Substitutions in a nanobody against a Roadblock/LAMTOR2 domain-containing protein

The target was a Roadblock/LAMTOR2 domain-containing protein from the melanogaster group.

Target sequence: MPRDSVQETFNRLTELPGVMGAILVDGSGTVLRSNVNESASQVYANRLVQLVTMSRDLVRDVEPSDDLAYVRLRTRKQELMVATESQHTIIVIQDVQSLDQTRRSTSASARNSTAYDRGSVS

Starting nanobody, numbered sequentially and not by an antibody scheme: QVQLQESGGGLVQAGGSLRLSCAVSGSSVSSLDFDWYRQAPGKQRELVASLYSTGSTDYADSVKGRFTITRDNAKNTVYLQMNSLKPEDTAVYYCHALKRSETYTGRGKQYWGQGTQVTVSS

Folding the sequences together gives this model.
């Protein structure tokens, strides 16, 4: 695939149903683009740019020829993915509640219907 | 309700210039981020230019140096100045805007114009 620009990547991310928000930050820490509330965007940008800086320092201190690829933070309700590319930082906020796999009654109902028709199932 | 209306398209000889306009109603241009996209027949829509709320801009490699995106807050309008036009620039050009969420937990919205045809003859 050809490389997407940072702007193309950002626009595509804001359209994904599982993405609750996306924030684009420049090298100086300024929010360039966001579909998240202005105040919230600033909080995320300020805190996460600091986290990325510390994380990059750790990676380089341990192995100077390596570099940070991304940071992923999982909370009880969300997953934050923070990546840097060409002097930009992209922050993606994703709702993971819809990924609950265990014992959902909807899944049990669908599985029972399929398995009941029998035989070996592929 | 934010609405975008493109104008300024037409037929032009290769090497010529056109300026596209995107008139914005329902919101101030200063509160939005903007892109110009284009779509040639039989091809996927591609990003051409971006204007961030900070005033910074970015461009696809194929138009860099030839196209300039600007805005006029007094006229509530975004422009795409297209110079040194080539037959490959023939496409329908679309104005696209992104508005940040006004609520802390909400998600911002995207808006599209109806497009304006640009045809570059050799």
């Amino acid at each position: 695939m050809p490389r997407d620009s940072v702007q193309e990547t950002f626009n595509r991310l804001t359209e994904l149903p599982g993405v609750m928000g996306a924030i684009l930050v420049d090298g100086s820490g300024t929010v360039l683009r966001s579909n998240v509330n202005e105040s919230a965007s600033q909080v995320y940008a300020n805190r996460l740019v600091q986290l990325v800086t510390m994380s990059r320092d750790l990676v380089r201190d341990v192995e100077p020829s390596d570099d940070l690829a991304y940071v992923r933070l999982r909370t009880r309700k969300q997953e934050l993915m923070v990546a840097t590319e060409s002097q930009h930082t992209i922050i993606v906020i994703q709702d993971v509640q819809s990924l609950d796999q265990t014992r959902r009654s909807t899944s049990a109902s669908a599985r029972n219907s399929t398995a009941y028709d029998r035989g070996s199932v592929s | 309700q934010v609405q975008l209306q493109e104008s300024g398209g037409g037929l032009v000889q290769a090497g010529g210039s056109l300026r596209l306009s995107c008139a914005v109603s329902g919101s101030s241009v200063s509160s939005l981020d903007f892109d110009w996209y284009r779509q040639a027949p039989g091809k996927q829509r591609e990003l051409v230019a971006s204007l961030y709320s900070t005033g910074s801009t970015d461009y696809a490699d194929s138009v860099k140096g030839r196209f300039t995106i600007t805005r006029d807050n007094a006229k509530n309008t975004v422009y795409l100045q297209m110079n040194s036009l080539k037959p490959e620039d023939t496409a329908v050009y679309y104005c696209h805007a992104l508005k940040r969420s006004e609520t802390y937990t909400g998600r911002g919205k995207q808006y599209w114009g109806q497009g304006t045809q640009v045809t570059v003859s050799s």

All structures and binding effects here were predicted by a model, and experiments might show otherwise.

The first mutant, Y52L in CDR2, was predicted to leave binding about unchanged. The binder's Tyr52 had hydrogen-bonded to target Gln7 and lain against Gln7, Leu32 and Arg33. Leucine kept only the contact with Arg33, while binder Arg100 gained a hydrogen bond to the backbone of target Ser34. The aromatic ring therefore seemed dispensable, but leucine offered no advantage and the starting design was kept.

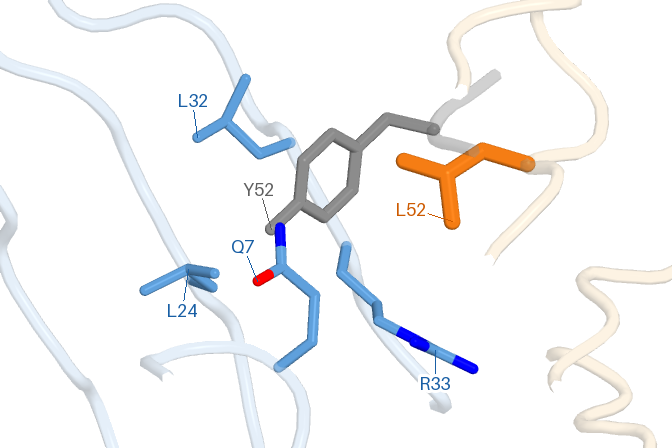
Y52L beside target Gln7, Leu32 and Arg33, with the old side chain in gray, the new one in orange and target residues in blue. In every panel, a dashed line is a polar contact in that particular model; the description keeps to bonds found in a majority of the models.

R107F, in CDR3, was predicted to strengthen binding greatly. Arg107 had hydrogen-bonded to the backbone of target Leu16 and Val19. Phenylalanine instead settled against target Met20, Gly21, Val36 and Ile93, a nonpolar patch that probably suited a hydrophobic ring better than a charged group. Binder Gly108 also added a backbone hydrogen bond to target Asn35, and binder Leu98 reached target Ser34. This became the best design so far.

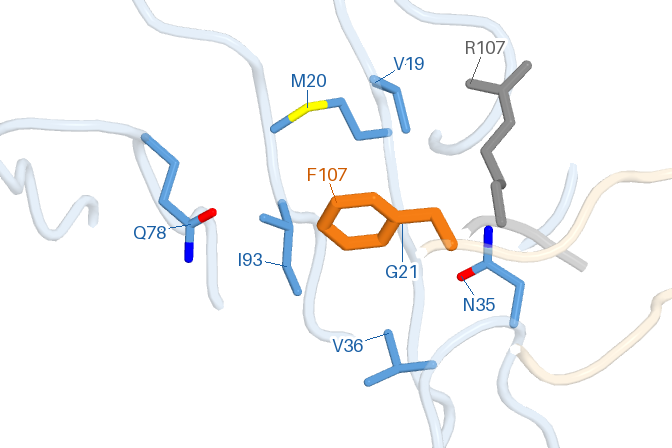
R107F with target Val19, Met20, Gly21, Val36 and Ile93.

D33S+F107R, which altered CDR1 and returned arginine to CDR3, weakened predicted binding sharply. Binder Ser33 formed a hydrogen bond to target Arg33, against which Asp33 had simply rested. Arg107 bonded to the backbone of target Val19 and touched Met20, but gave up the rest of the nonpolar patch, and the added bond from binder Gly108 to target Asn35 disappeared. Undoing R107F was probably enough to explain the loss, so the serine's own effect remained unknown. Neither substitution was kept.

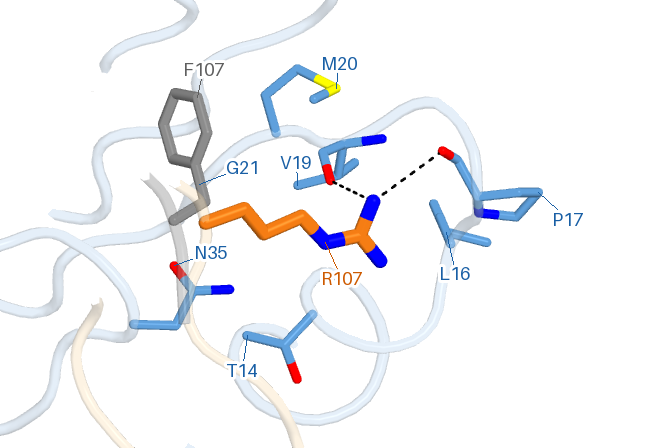
F107R with target Val19, Met20, Gly21 and Asn35.

With D35R in CDR1, binding was predicted to weaken greatly. The binder's Asp35 had formed a salt bridge with target Arg33. The mutant could not be placed reliably on the target, so its contacts were unknown. A likely cause was the charge reversal, which would remove the salt bridge and bring two positive side chains together. Aspartate stayed.

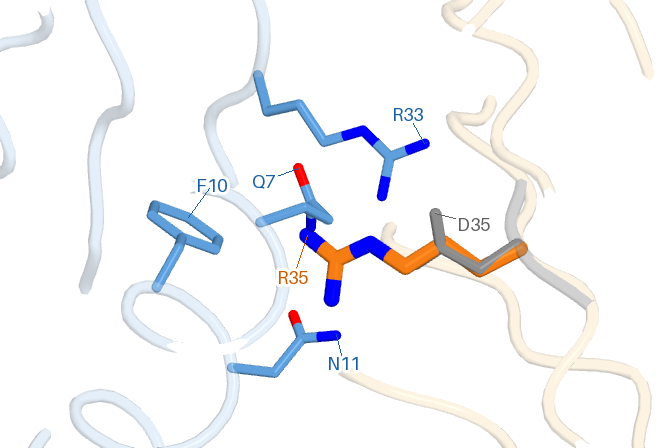
D35R laid onto the earlier design's pose, with target Gln7, Phe10, Asn11 and Arg33.

The CDR3 pair F107R+G108S was predicted to bind far more weakly than the best design so far and was dropped. Phe107 had covered the patch around target Met20 and Val36, while Gly108 had hydrogen-bonded through its backbone to target Asn35. No dependable arrangement emerged for the mutant. Losing the ring could account for this alone, leaving open whether serine at 108 did further harm.

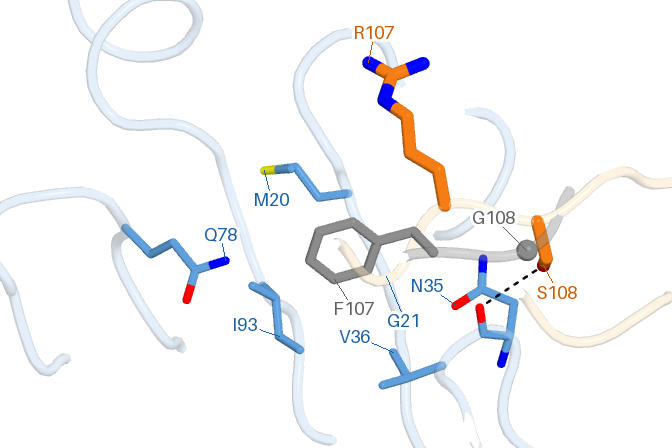
F107R+G108S with target Met20, Gly21, Asn35, Val36 and Ile93.

For D33I+L98S, in CDR1 and CDR3, the model predicted much weaker binding. Binder Asp33 had rested on target Arg33, and binder Leu98 on target Phe10, Ser34 and Asn35. The mutant's position on the target was uncertain. A small polar serine may have been a poor partner for Phe10, or the branched isoleucine may have crowded Arg33, but the two effects could not be separated. Both substitutions were discarded.

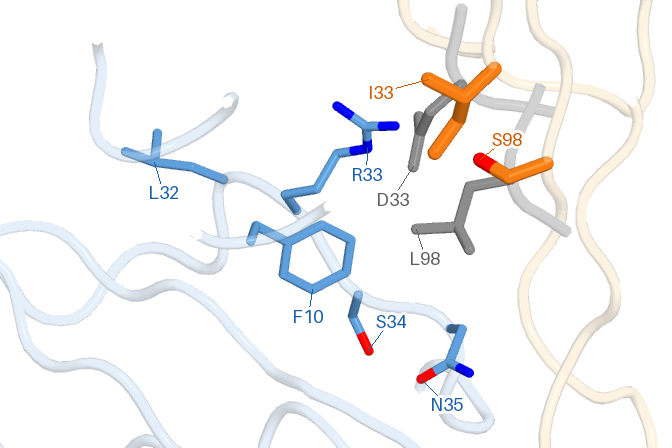
D33I+L98S with target Phe10, Arg33, Ser34 and Asn35.

Y52E, back in CDR2, was predicted to strengthen binding. In the best design so far, Tyr52 lay against target Gln7, Leu32 and Arg33. Glutamate hydrogen-bonded to Gln7 and made a salt bridge with Arg33. Binder Asp35 gained a hydrogen bond to target Asn11, although binder Phe34 lost its backbone bond to target Arg33 and binder Ser101 its contact with target Val36. Since leucine here had made little difference, the benefit probably came from giving Arg33 another acidic partner more than from removing the ring. Y52E was carried forward with R107F.

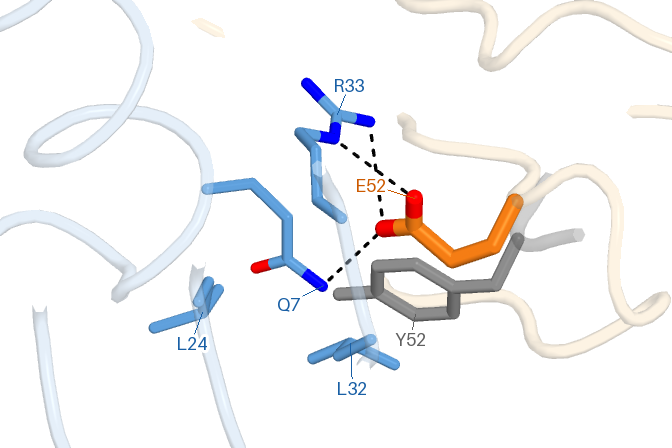
Y52E with target Gln7, Leu24, Leu32 and Arg33.

D33A+L98V, which shortened a side chain in each of CDR1 and CDR3, strengthened predicted binding further. Binder Asp33 had by then only grazed target Leu32, Arg33 and Ser34, whereas alanine sat against Arg33. Val98 kept leucine's contact with target Phe10 and shed those with Arg33, Ser34 and Asn35. Binder Glu52 now also leaned on target Arg33, and binder Arg100 on target Val36 and Glu38. Smaller nonpolar residues may have let the surfaces fit more closely, though neither substitution could be credited alone. Both joined the best design so far.

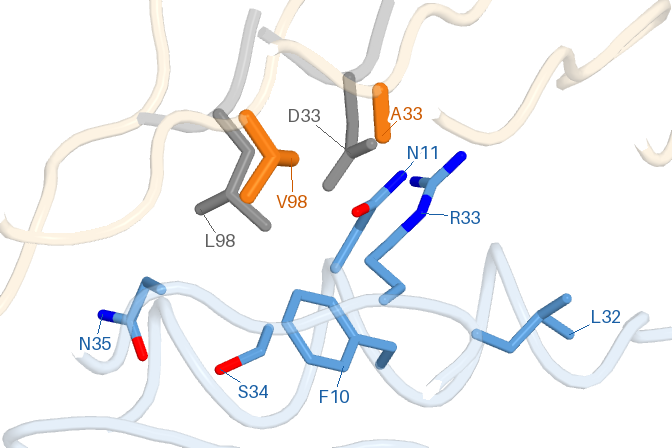
D33A+L98V with target Phe10, Leu32, Arg33, Ser34 and Asn35.

R100T in CDR3 was predicted to weaken binding severely. The binder's long Arg100 side chain had stretched along target Ser34, Val36 and Glu38, and without it the model settled on no trustworthy complex. Threonine was probably too short to span that surface, and it also lacked a positive charge to complement Glu38. Arginine was retained.

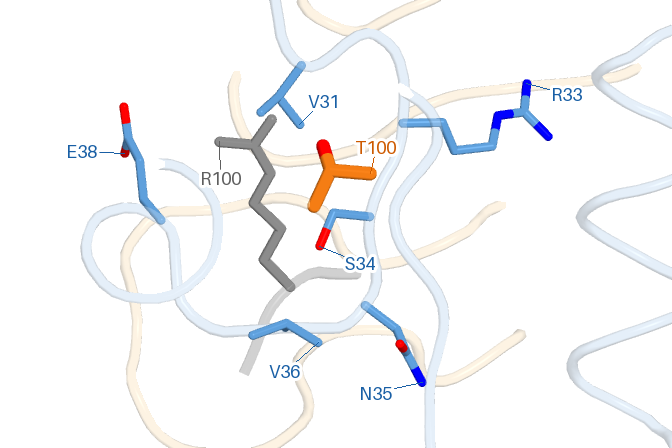
R100T superimposed on the earlier design's pose, with target Ser34, Val36 and Glu38.

D35A in CDR1 brought a large predicted weakening and was set aside. Binder Asp35 had supplied a salt bridge to target Arg33 and a hydrogen bond to target Asn11, while alanine scarcely reached Arg33. Binder Leu47, Ser50 and Glu52 also lost interactions with target Glu8 or Gln7. A restored backbone bond from binder Phe34 to target Arg33 and a new contact from binder Val98 to target Asn35 did not compensate. Together with D35R, this suggested that the carboxylate itself was needed.

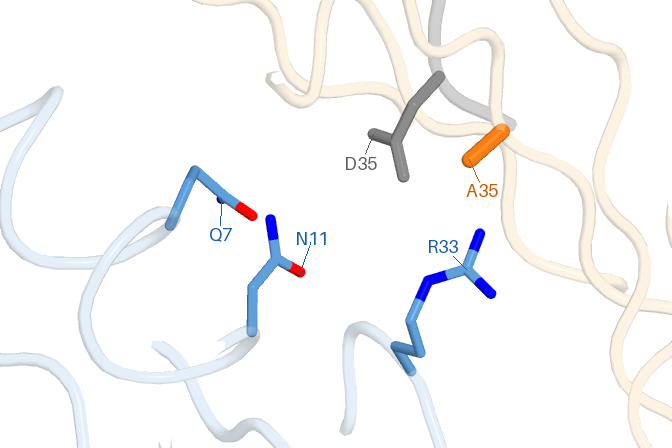
D35A with target Gln7, Asn11 and Arg33.

The adjacent CDR3 substitutions G106L+F107Y were predicted to weaken binding greatly. Binder Gly106 had only brushed target Asn35, Val36 and Asn37, while Phe107 occupied the nonpolar patch. The mutant gave no reliable structure from which to read new contacts. Leucine might have disturbed a loop shape that depended on glycine, or the tyrosine hydroxyl might have fitted poorly, and this pair could not distinguish the two. It was not adopted.

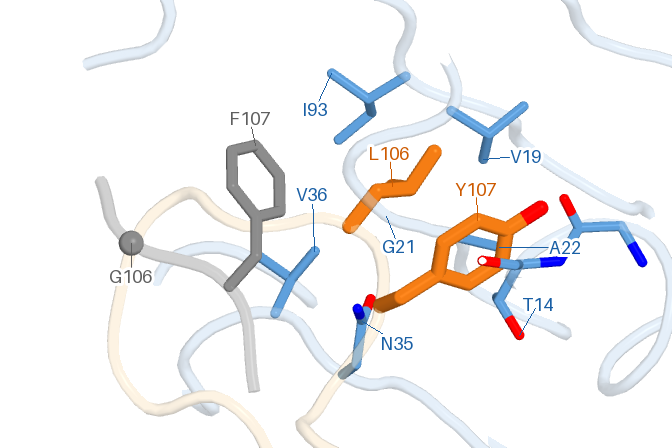
G106L+F107Y laid onto the earlier design's pose, with target Gly21, Asn35, Val36 and Ile93.

With G108V in CDR3, predicted binding became far weaker. The backbone of binder Gly108 had hydrogen-bonded to target Asn35, including a direct pairing of the two backbones. The valine mutant could not be positioned with confidence. Such a close approach probably left little room for a branched side chain, and valine also permits fewer backbone angles than glycine. Gly108 stayed.

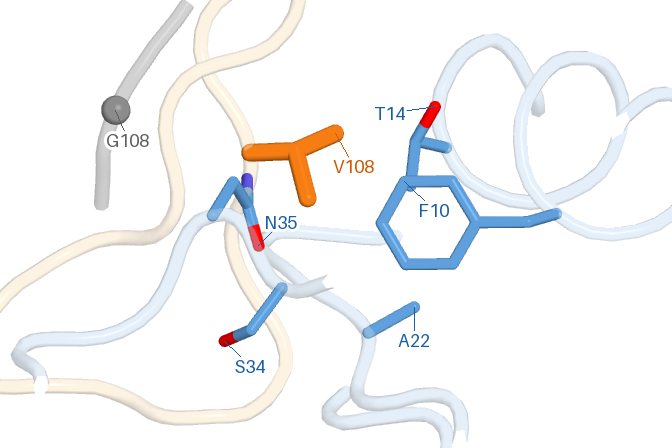
G108V superimposed on the earlier design's pose, with target Phe10, Thr14, Ser34 and Asn35.

D58G in CDR2 made essentially no difference to predicted binding. Although binder Asp58 had hydrogen-bonded to target Gln7 in the starting design, it only skimmed Ser5 and Gln7 in the best design so far. Glycine made no consistent target contact. The side chain apparently contributed little by this stage, and the substitution was not carried forward.

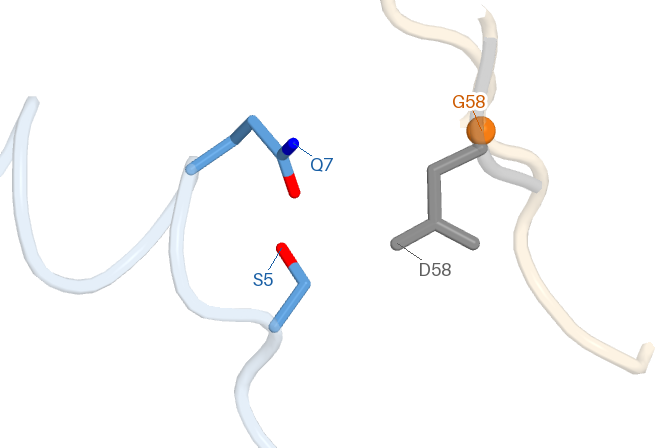
D58G with target Ser5 and Gln7.

For L51V, also in CDR2, binding was predicted to stay about level. Leucine and valine each made only marginal contact with target Arg33. Even in the starting design, this binder residue had reached Arg33 through its backbone, which may explain why exchanging one aliphatic side chain for another mattered so little. Leucine remained.

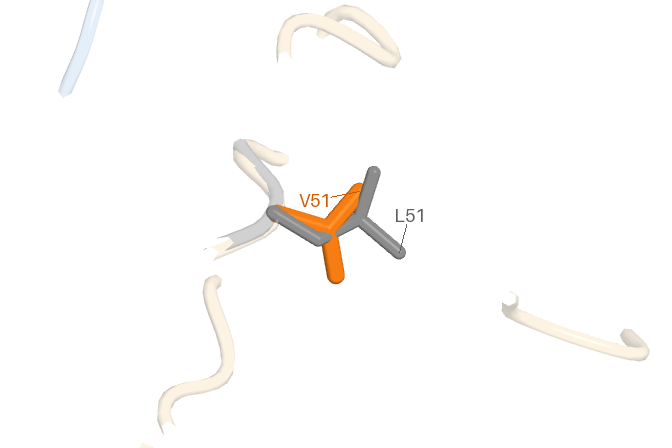
L51V, with no target residue near enough to be drawn.

D58T+F107Y, spanning CDR2 and CDR3, left predicted binding much as it was. Binder Thr58 stayed at the fringe, just grazing target Gln7. Tyr107 kept the ring's contacts with target Met20, Gly21, Val36 and Ile93 and added a hydrogen bond to target Gln78, without a net gain for the pair. The patch thus appeared to accept either aromatic residue, which pointed to G106L as the likelier cause of the loss with G106L+F107Y. The best design so far was unchanged.

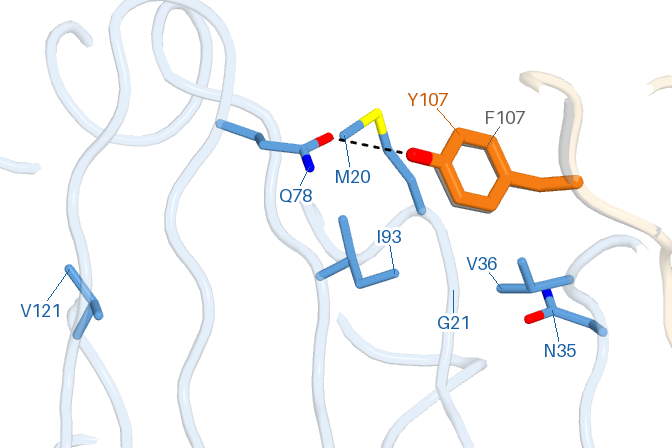
F107Y with target Met20, Gly21, Val36, Gln78 and Ile93.

D58N+S101Y, again in CDR2 and CDR3, was predicted to weaken binding drastically and was dropped. Binder Asp58 had been peripheral, whereas binder Ser101 had paired its backbone with that of target Asn35. The modelled complex was too uncertain to show new contacts. Because position 58 had tolerated glycine and threonine, the bulky tyrosine seemed the likelier cause, perhaps by pushing the loop away from Asn35, although it was not tested alone.

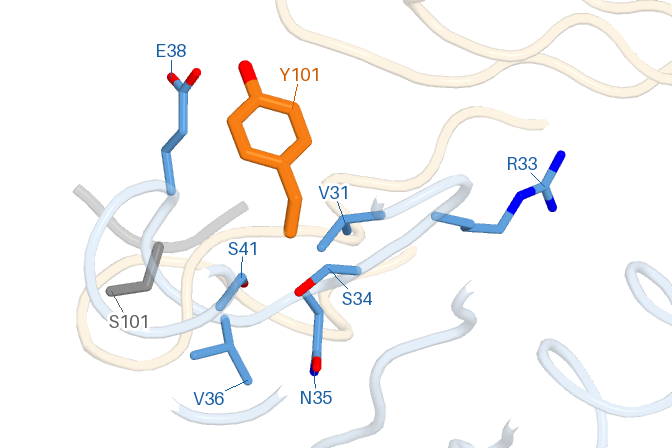
S101Y laid onto the earlier design's pose, with target Ser34, Asn35, Val36 and Glu38.

The best design overall was D33A+Y52E+L98V+R107F. It was predicted to bind far more strongly than the starting nanobody, and its interface was modelled with confidence.

Final sequence: QVQLQESGGGLVQAGGSLRLSCAVSGSSVSSLAFDWYRQAPGKQRELVASLESTGSTDYADSVKGRFTITRDNAKNTVYLQMNSLKPEDTAVYYCHAVKRSETYTGFGKQYWGQGTQVTVSS

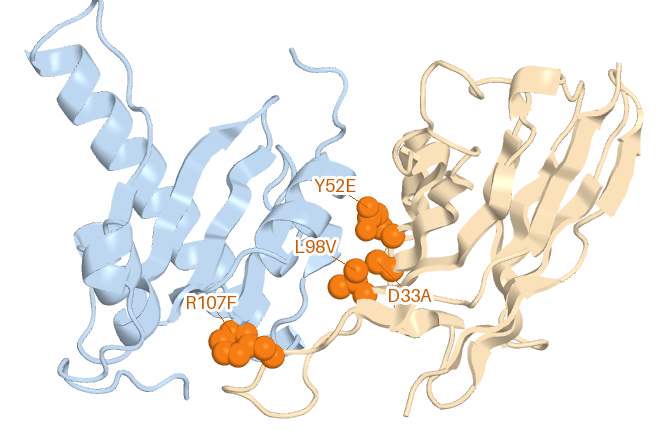
The whole final complex, with the target in pale blue, the binder in pale orange and the side chains that differ from the start as orange spheres.

Taken together, the predictions favored an aromatic residue at binder position 107, phenylalanine or apparently tyrosine, over target Met20, Gly21, Val36 and Ile93. They also favored acidic partners for target Arg33: binder Asp35, which also bonded to target Asn11, and binder Glu52, which also bonded to target Gln7. Small nonpolar residues at binder positions 33 and 98 were favored as a pair, with alanine against target Arg33 and valine against target Phe10. In CDR3, the preferred design kept the long Arg100 along target Ser34, Val36 and Glu38, and the small Ser101 and Gly108 with their backbones paired to target Asn35.

Binder positions 51 and 58 tolerated change but offered no gain. The predictions argued against removing or reversing the charge at binder position 35, returning arginine to 107, shortening Arg100 to threonine or putting valine at 108. Less directly, they also argued against bulky side chains at 101 and 106.